How does an antibody grip a surface where oily side chains sit beside acids? On this acyl carrier protein from Burkholderiales, a binder must cover exposed hydrocarbon while giving the neighbouring carboxylates polar partners.

Target: MSNKERYDQVFEKCFSVQPGVLDEKFVYNCIPAWDSVGHMGLIAALEEEFDIMMDTEDIIEFGSYTVGIEKLKKYGVDISA

Starting antibody Fv: VH: DVQLQESGPSLVKPSQTLSLTCSVTGDSITRGIWSWIRKFPGNRLEYMGFVSRSGLIFYNPSLKSRISITRDTSKNQYYLDLNSVTTEDTATYYCANYRGSYWGQGTLVTVSA VL: DIVLTQSPATLSVTPGNSVSLSCRASQSVGSELHWYQQKSHESPRLLIKYASERVSGIPSRFSGSGSGTDFTLSINSVETEDFGMYFCQQRGVIPPTFGGGTKLEIK

In silico complex, binder last:
Amino acid sequence: MSNKERYDQVFEKCFSVQPGVLDEKFVYNCIPAWDSVGHMGLIAALEEEFDIMMDTEDIIEFGSYTVGIEKLKKYGVDISA
Amino acid sequence: DVQLQESGPSLVKPSQTLSLTCSVTGDSITRGIWSWIRKFPGNRLEYMGFVSRSGLIFYNPSLKSRISITRDTSKNQYYLDLNSVTTEDTATYYCANYRGSYWGQGTLVTVSA
Amino acid sequence: DIVLTQSPATLSVTPGNSVSLSCRASQSVGSELHWYQQKSHESPRLLIKYASERVSGIPSRFSGSGSGTDFTLSINSVETEDFGMYFCQQRGVIPPTFGGGTKLEIK
Repeated sequence: MSNKERYDQVFEKCFSVQPGVLDEKFVYNCIPAWDSVGHMGLIAALEEEFDIMMDTEDIIEFGSYTVGIEKLKKYGVDISA
Repeated sequence: DVQLQESGPSLVKPSQTLSLTCSVTGDSITRGIWSWIRKFPGNRLEYMGFVSRSGLIFYNPSLKSRISITRDTSKNQYYLDLNSVTTEDTATYYCANYRGSYWGQGTLVTVSA
Repeated sequence: DIVLTQSPATLSVTPGNSVSLSCRASQSVGSELHWYQQKSHESPRLLIKYASERVSGIPSRFSGSGSGTDFTLSINSVETEDFGMYFCQQRGVIPPTFGGGTKLEIK
């Protein structure tokens, strides 16, 4: 699977959402499941999927689907590839 | 330089809500992570919670049922509400940035009947 | 929550002597351990960030070391202005937590 497919599947599984909603409007608190508890679950799932450990500040600033794509570049994960 | 200033009442009665404002000057609050921290009598510090640059809010679990942190980007202010206070909430309340390089002067809030 | 245990609780020193303050974490915090000084009626002042990085404007007699769970703040040749409270803080695990503090006082 591509990195984008892996990234999208993590979001879909964590929040029980369809791929079509995953865009720049998919942000923290846009659905009830993406609250602080859901956020930490999302981060843990991404760290496991891509075998990375995110800095705490990157975790707390991971505010949207598209911001997350940019954050992952720092950790050697290129979602567009 | 960034400056932080706490404001609000110095005396609150038990069972009421403690409400504080932090005014930030010298930078937009959307460019920082902003915290509430309190120091109890006896020099114990407690990290209460913070708001991220994108507006994510994190609370200390020990306060989760009573605490609310909000911000108003147009006023460059962020806020603390602590509900159902008791005398054990008597403390000096600080606003500070997440990294701890900027602190307000602190405001003593006494909870007393 | 990560518990930070600072020792000793009080440290009495004659100015000119050197001291070390200990902070021990209940689990690893990597290098996300920071040191503050707080004098009476003042706000905390950040001294050392990321275990060992001295903040700009902090005198060179202050230094930090350690990683993981065991951290030390060293003050070489203590000056009278150094007396006060010292706190460690971790931000490697949410929520951030503080140690109980060490009071540095004149002997």

Every structure and effect described here comes from computer prediction, not measurement. Numbering is sequential along each chain. Binder residues are marked VH or VL, and unmarked residues are the target's.

At the start, VH I33, VH F50, VH F58 and VH Y98 surround the target's I60, while VH R53 pairs with E61 and VH R99 with E57. Each candidate is compared with the parent, the best design so far.

## Candidate 1

Q: What does I to H at position 33 of VH, in CDR-H1, do?

A: Predicted binding is much stronger, and this becomes the parent. Histidine keeps isoleucine's packing on I60 and E61 and adds a hydrogen bond to E57, so a polar ring seems to suit this boundary. Nearby, VH R53 moves its salt bridge from E61 to E57, VH R99 loses its own, and VH S52 hydrogen-bonds to E61.

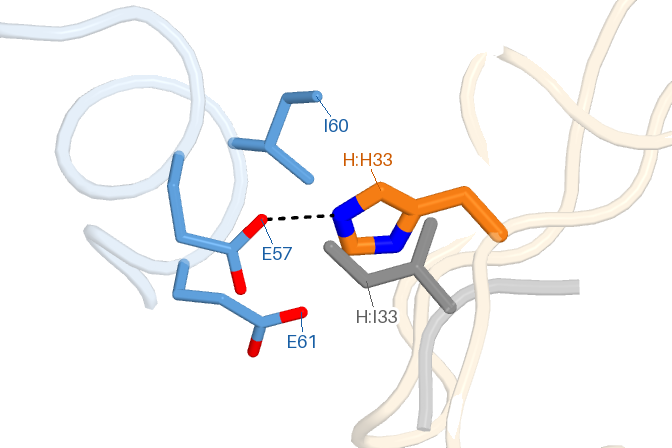
VH I to H at position 33 beside E57, I60 and E61, with the old side chain gray, the new orange and the target blue. Dashes in these pictures mark polar contacts in a single prediction; a bond that most other predictions lack is treated as absent in the text.

## Candidate 2

Q: What about R to H at position 53, S to Y at 54 and I to F at 57, all in CDR-H2 of VH?

A: Predicted binding is much weaker, with no reliable pose. In the parent, VH R53 pairs with E57, VH S54 hydrogen-bonds to E61, and VH I57 bonds to Y28 through the backbone. The rings may disrupt this network.

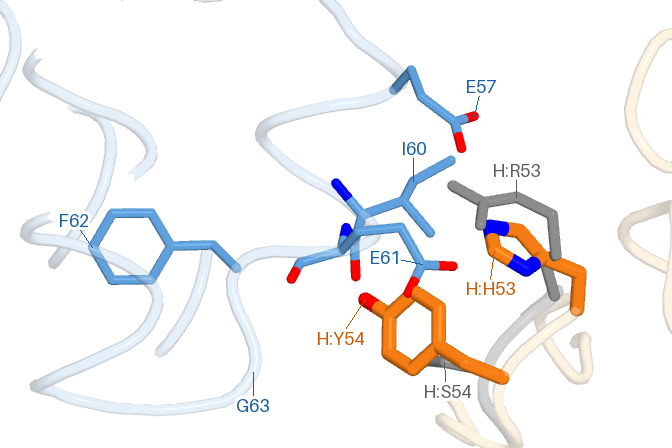
The VH 53 and 54 replacements on the parent's pose, near E57, I60 and E61.

## Candidate 3

Q: And S to Y at position 54 of VH, with I to R at 94 of VL?

A: The result is far weaker predicted binding, and no dependable pose. Tyrosine may be too large for serine's place at E61, while arginine puts charge where VL I94 meets the oily M40.

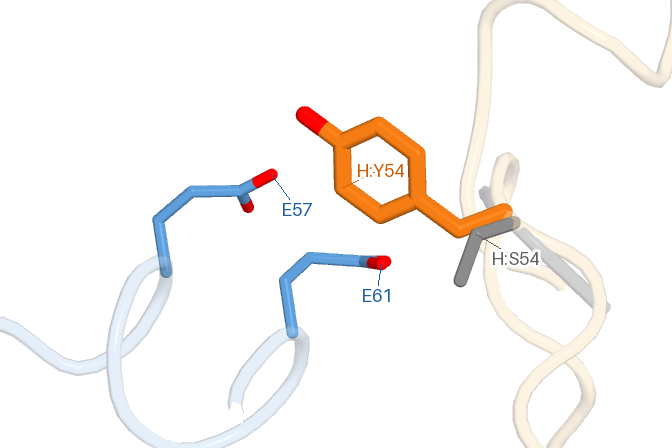
VH S to Y at position 54 on the parent's pose, near E57 and E61.

## Candidate 4

Q: Suppose VH takes H to Y at position 33 and S to T at 52, and VL takes I to T at 94?

A: Predicted binding becomes much weaker, leaving the pose uncertain. The larger VH residues may disturb the hydrogen bonds to E57 and E61, and VL T94 offers M40 less hydrocarbon.

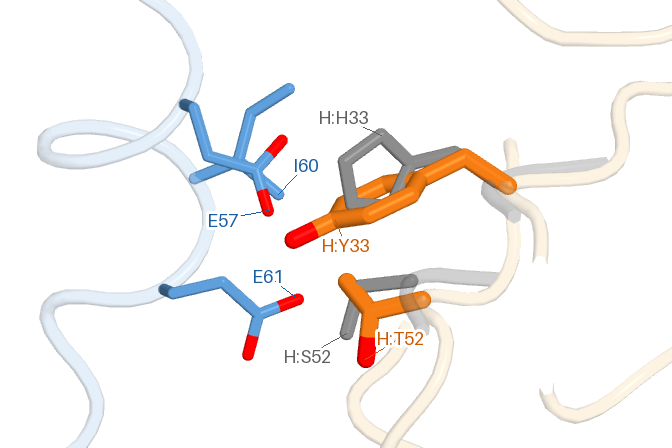
The VH 33 and 52 replacements on the parent's pose, near E57, I60 and E61.

## Candidate 5

Q: What follows from F to W at position 50 and L to E at 56 in VH, plus E to T at 32 in VL?

A: Much weaker binding is predicted, without a trustworthy pose. Tryptophan may crowd I60, and glutamate brings negative charge where leucine touches Y28, E61 and G63. The hydrogen bond from VL E32 to T56 is also at stake.

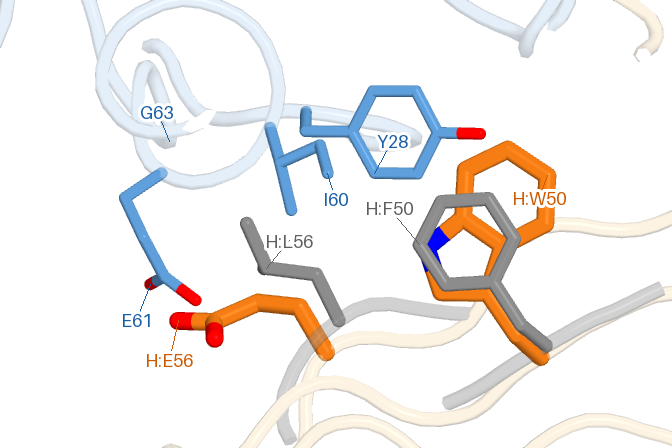
The VH 50 and 56 replacements on the parent's pose, near Y28, I60, E61 and G63.

## Candidate 6

Q: How does VH take S to D at position 54, F to Y at 58 and Y to W at 59?

A: Predicted binding is far weaker, and no pose is convincing. Aspartate could repel E61, and a hydroxyl may fit poorly where VH F58 lies against Y28, S36, H39 and I60. VH Y59 normally makes a backbone bond to S36.

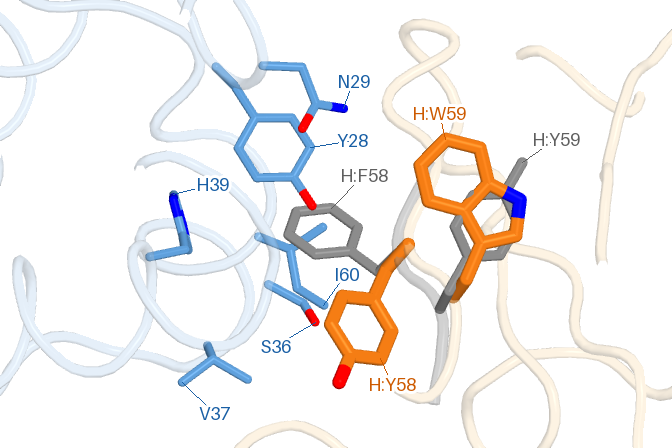
The VH 58 and 59 replacements on the parent's pose, near Y28, S36, H39 and I60.

## Candidate 7

Q: In CDR-L3 of VL, what about I to Y at position 94 and P to S at 95?

A: Predicted binding is stronger, and both carry forward. Tyrosine reaches S36 as well as isoleucine's partner M40, and VH F58 now meets M40 too. The broader ring plausibly helps, though serine, with no lasting contact, could matter by loosening the loop.

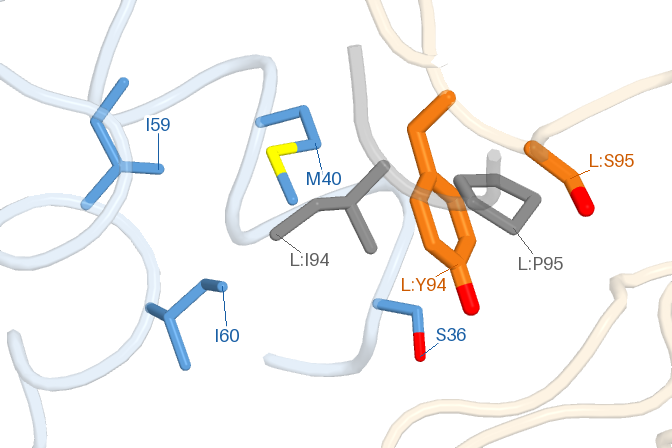
The VL 94 and 95 replacements near S36, M40, I59 and I60.

## Candidate 8

Q: What if VH takes R to S at position 31, G to D at 32 and I to A at 57?

A: Stronger binding is predicted, and all three join the parent. Neither CDR-H1 position holds the target before or after, and VH A57 keeps the backbone bond to Y28. The effect looks indirect: VH H33 now packs on E57 and VH R99 regains its salt bridge there, although VL E32 loses its bond to T56.

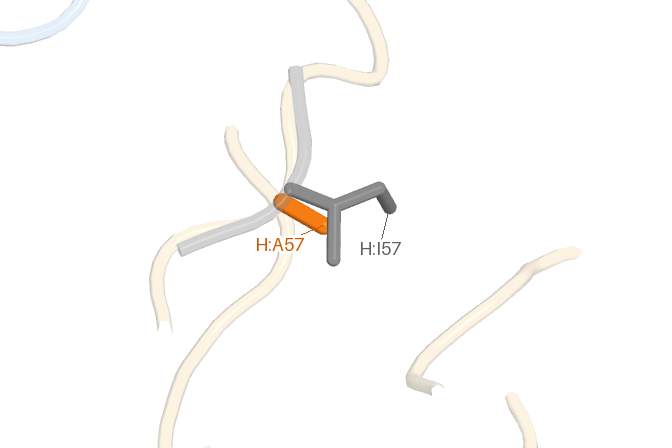
VH I to A at position 57, with no target residue near enough to draw.

## Candidate 9

Q: What comes of L to F at position 56 of VH, with Y to I at 94 of VL?

A: Predicted binding is much weaker. VH F56 touches G63 in place of Y28. VL I94 keeps S36 and M40 and adds H39, but VH F58 leaves S36 and M40, and VH A57 loses its bond to Y28, suggesting a displaced CDR-H2.

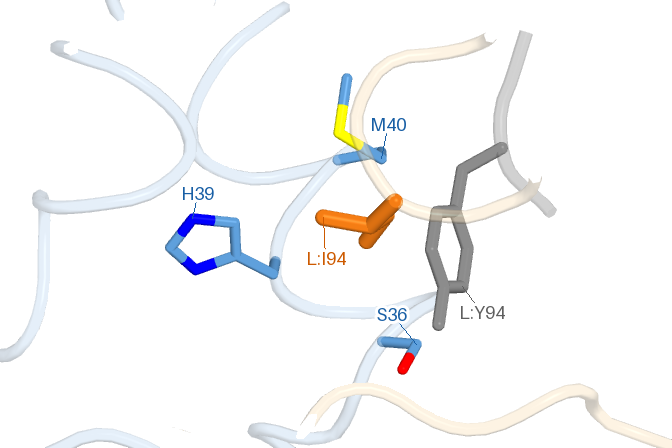
VL Y to I at position 94 near S36, H39 and M40, with the parent overlaid on the new pose.

## Candidate 10

Q: Consider A to V at position 57 and F to L at 58 in VH, with E to N at 32 in VL. What happens?

A: Far weaker binding is predicted, with no settled pose. VH A57 bonds through its backbone and VL E32 only grazes T56, so suspicion falls on leucine, which may not span Y28, S36, H39, M40 and I60 as the ring does.

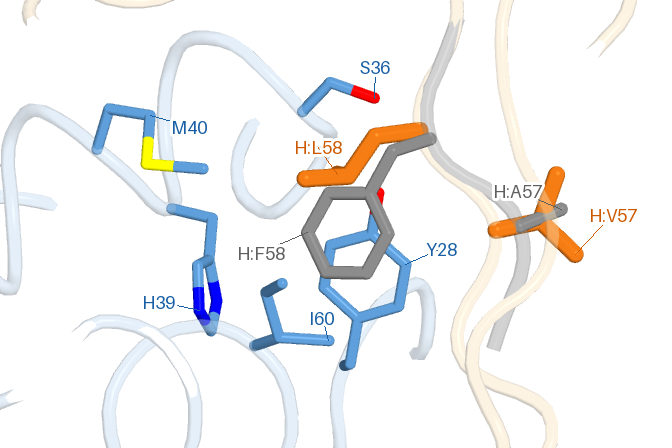
The VH 57 and 58 replacements on the parent's pose, near Y28, S36, H39, M40 and I60.

## Candidate 11

Q: What about F to K at position 50 and S to F at 52 in VH?

A: Predicted binding is much weaker, and the pose unresolved. Both plausibly mismatch their partners: lysine sets a charge against I60, and phenylalanine cannot make serine's hydrogen bond to E61.

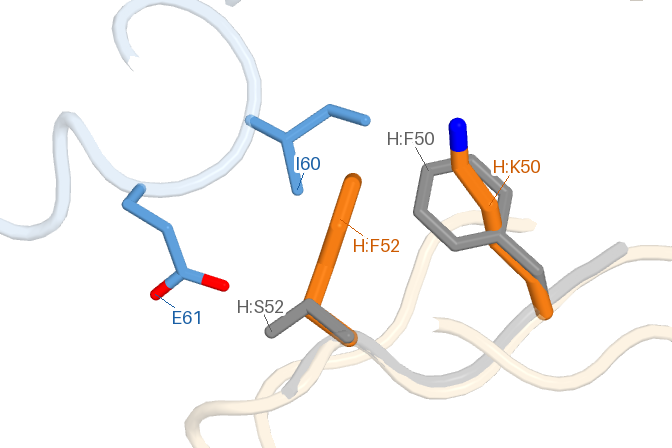
The VH 50 and 52 replacements on the parent's pose, near I60 and E61.

## Candidate 12

Q: And L to F at position 56 of VH, with V to F at 93 of VL?

A: This pair gives much weaker predicted binding. VH F56 trades Y28 for G63, and VL F93, like valine, finds no stable partner. E57 loses its packing with VH H33 and its salt bridge with VH R99.

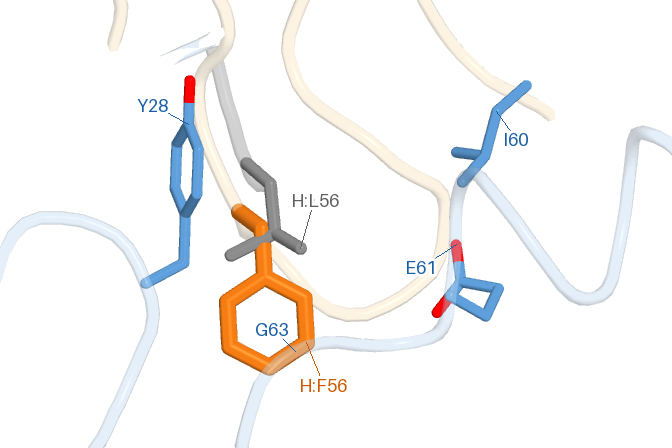
VH L to F at position 56 near Y28, I60, E61 and G63.

## Candidate 13

Q: What does L to F at position 56 of VH do alone?

A: Predicted binding is weaker. The ring keeps Y28 and adds G63, but the same E57 contacts disappear, as does the bond from VH S52 to E61. Extra bulk here seems to unsettle neighbouring contacts.

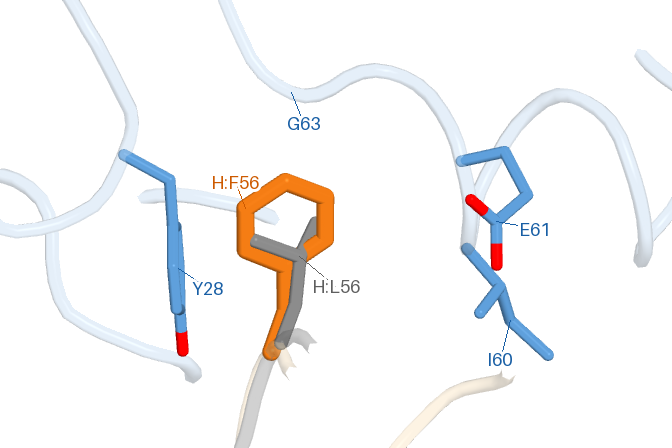
VH L to F at position 56 beside Y28, I60, E61 and G63.

## Candidate 14

Q: And V to F at position 93 of VL alone?

A: Weaker binding is predicted. Valine has no lasting contact and phenylalanine only brushes M40, which apparently cannot repay the loss of VH H33 packing and the VH R99 salt bridge at E57.

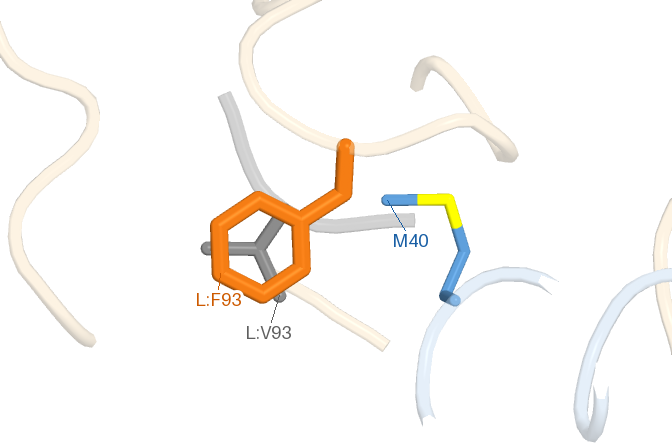
VL V to F at position 93 near M40.

## Candidate 15

Q: What if VH takes H to F at position 33 and, in CDR-H3, R to Y at 99?

A: The pair has weaker predicted binding. VH F33 packs on E57, I60 and E61 but lacks histidine's hydrogen bond, and VH Y99 turns a salt bridge into a neutral hydrogen bond. E57 is probably less well satisfied.

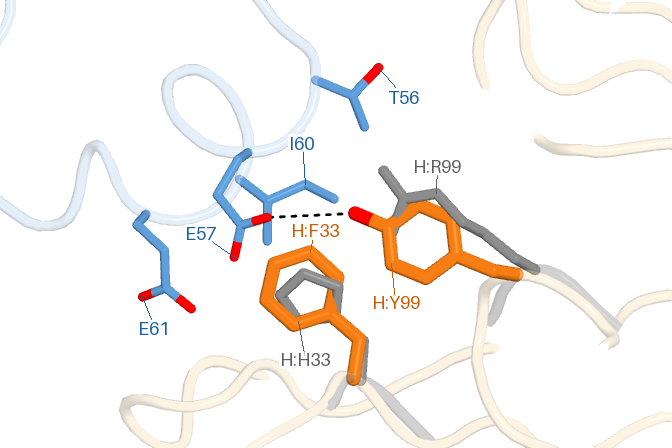
The VH 33 and 99 replacements near T56, E57, I60 and E61.

## Candidate 16

Q: How about L to F at position 56 of VH, with P to I at 96 of VL?

A: Predicted binding becomes far weaker. VH F56 adds G63 to Y28, while VL 96 stays clear of the target. New packing appears on T56 and I59, but E61 loses bonds to VH S52 and VH S54, and VH F58 leaves Y28. Removing proline may reshape CDR-L3.

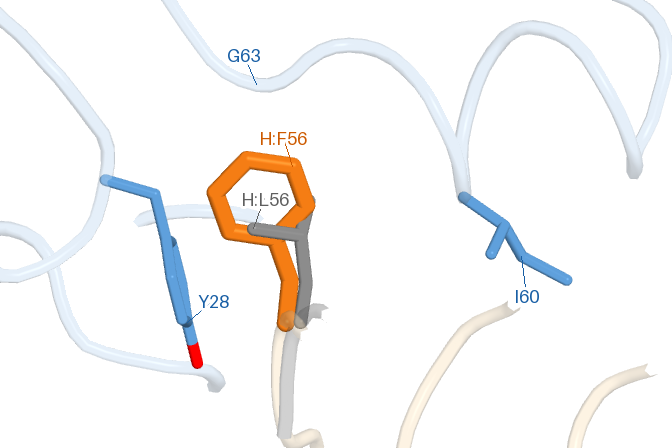
VH L to F at position 56 near Y28, I60 and G63.

## Candidate 17

Q: What does F to D at position 50 of VH do?

A: Much weaker binding is predicted. Aspartate scarcely reaches I60, which the ring covers, so this position appears to need a hydrophobic side chain. VH H33 also shifts its hydrogen bond from E57 to E61, and VH R53 loses its salt bridge.

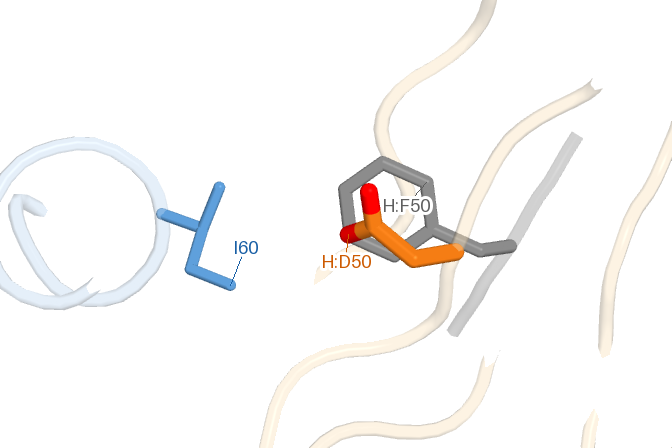
VH F to D at position 50 near I60.

## Candidate 18

Q: What about L to F at position 56 and R to M at 99 in VH?

A: Predicted binding is much weaker. VH F56 again touches Y28 and G63, and uncharged VH M99 lets go of E57. Phenylalanine alone already breaks that salt bridge, so the contacts do not fully explain the larger drop.

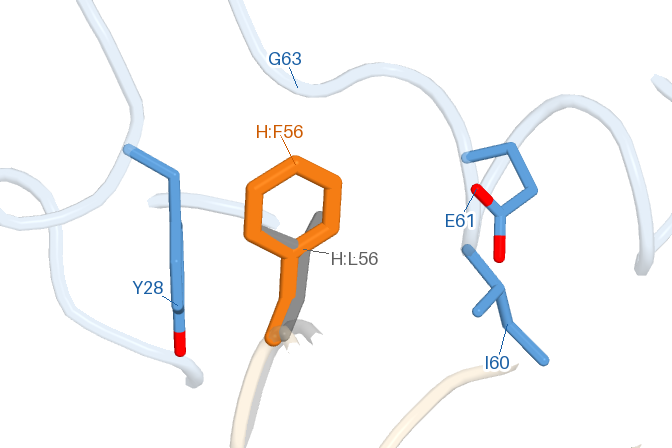
VH L to F at position 56 among Y28, I60, E61 and G63.

## What this target wants

The best design is candidate 8, which includes the replacements of candidates 1 and 7. Its modelled interface is confident, and its predicted binding is much stronger than at the start.

Final Fv: VH: DVQLQESGPSLVKPSQTLSLTCSVTGDSITSDHWSWIRKFPGNRLEYMGFVSRSGLAFYNPSLKSRISITRDTSKNQYYLDLNSVTTEDTATYYCANYRGSYWGQGTLVTVSA VL: DIVLTQSPATLSVTPGNSVSLSCRASQSVGSELHWYQQKSHESPRLLIKYASERVSGIPSRFSGSGSGTDFTLSINSVETEDFGMYFCQQRGVYSPTFGGGTKLEIK

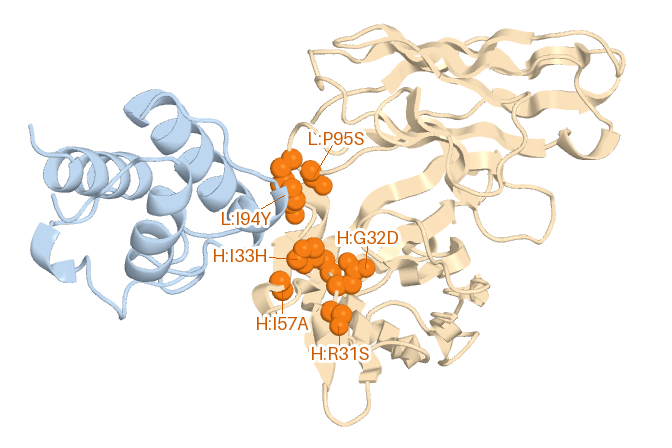
The final complex, target pale blue and binder pale orange, with side chains that differ from the start as orange spheres.

The predictions favor aromatic cover for the hydrophobic patch: VH F50 and VH Y98 on I60, VH F58 stretching from Y28 to M40 and I60, and VL Y94 on S36 and M40. For the acids, they favor VH H33, VH R53 and VH R99 at E57, and small hydrogen-bonding serines at VH 52 and 54 for E61. Backbone bonds at VH 57 and 59 and a salt bridge from VH K64 to D35 hold the edge.

Single replacements support histidine at VH 33 and argue against aspartate at VH 50 and phenylalanine at VH 56 or VL 93; the other preferences rest on grouped replacements or contacts alone. Above all, the predictions disfavor gaining a peripheral contact at the expense of the network around E57 and E61.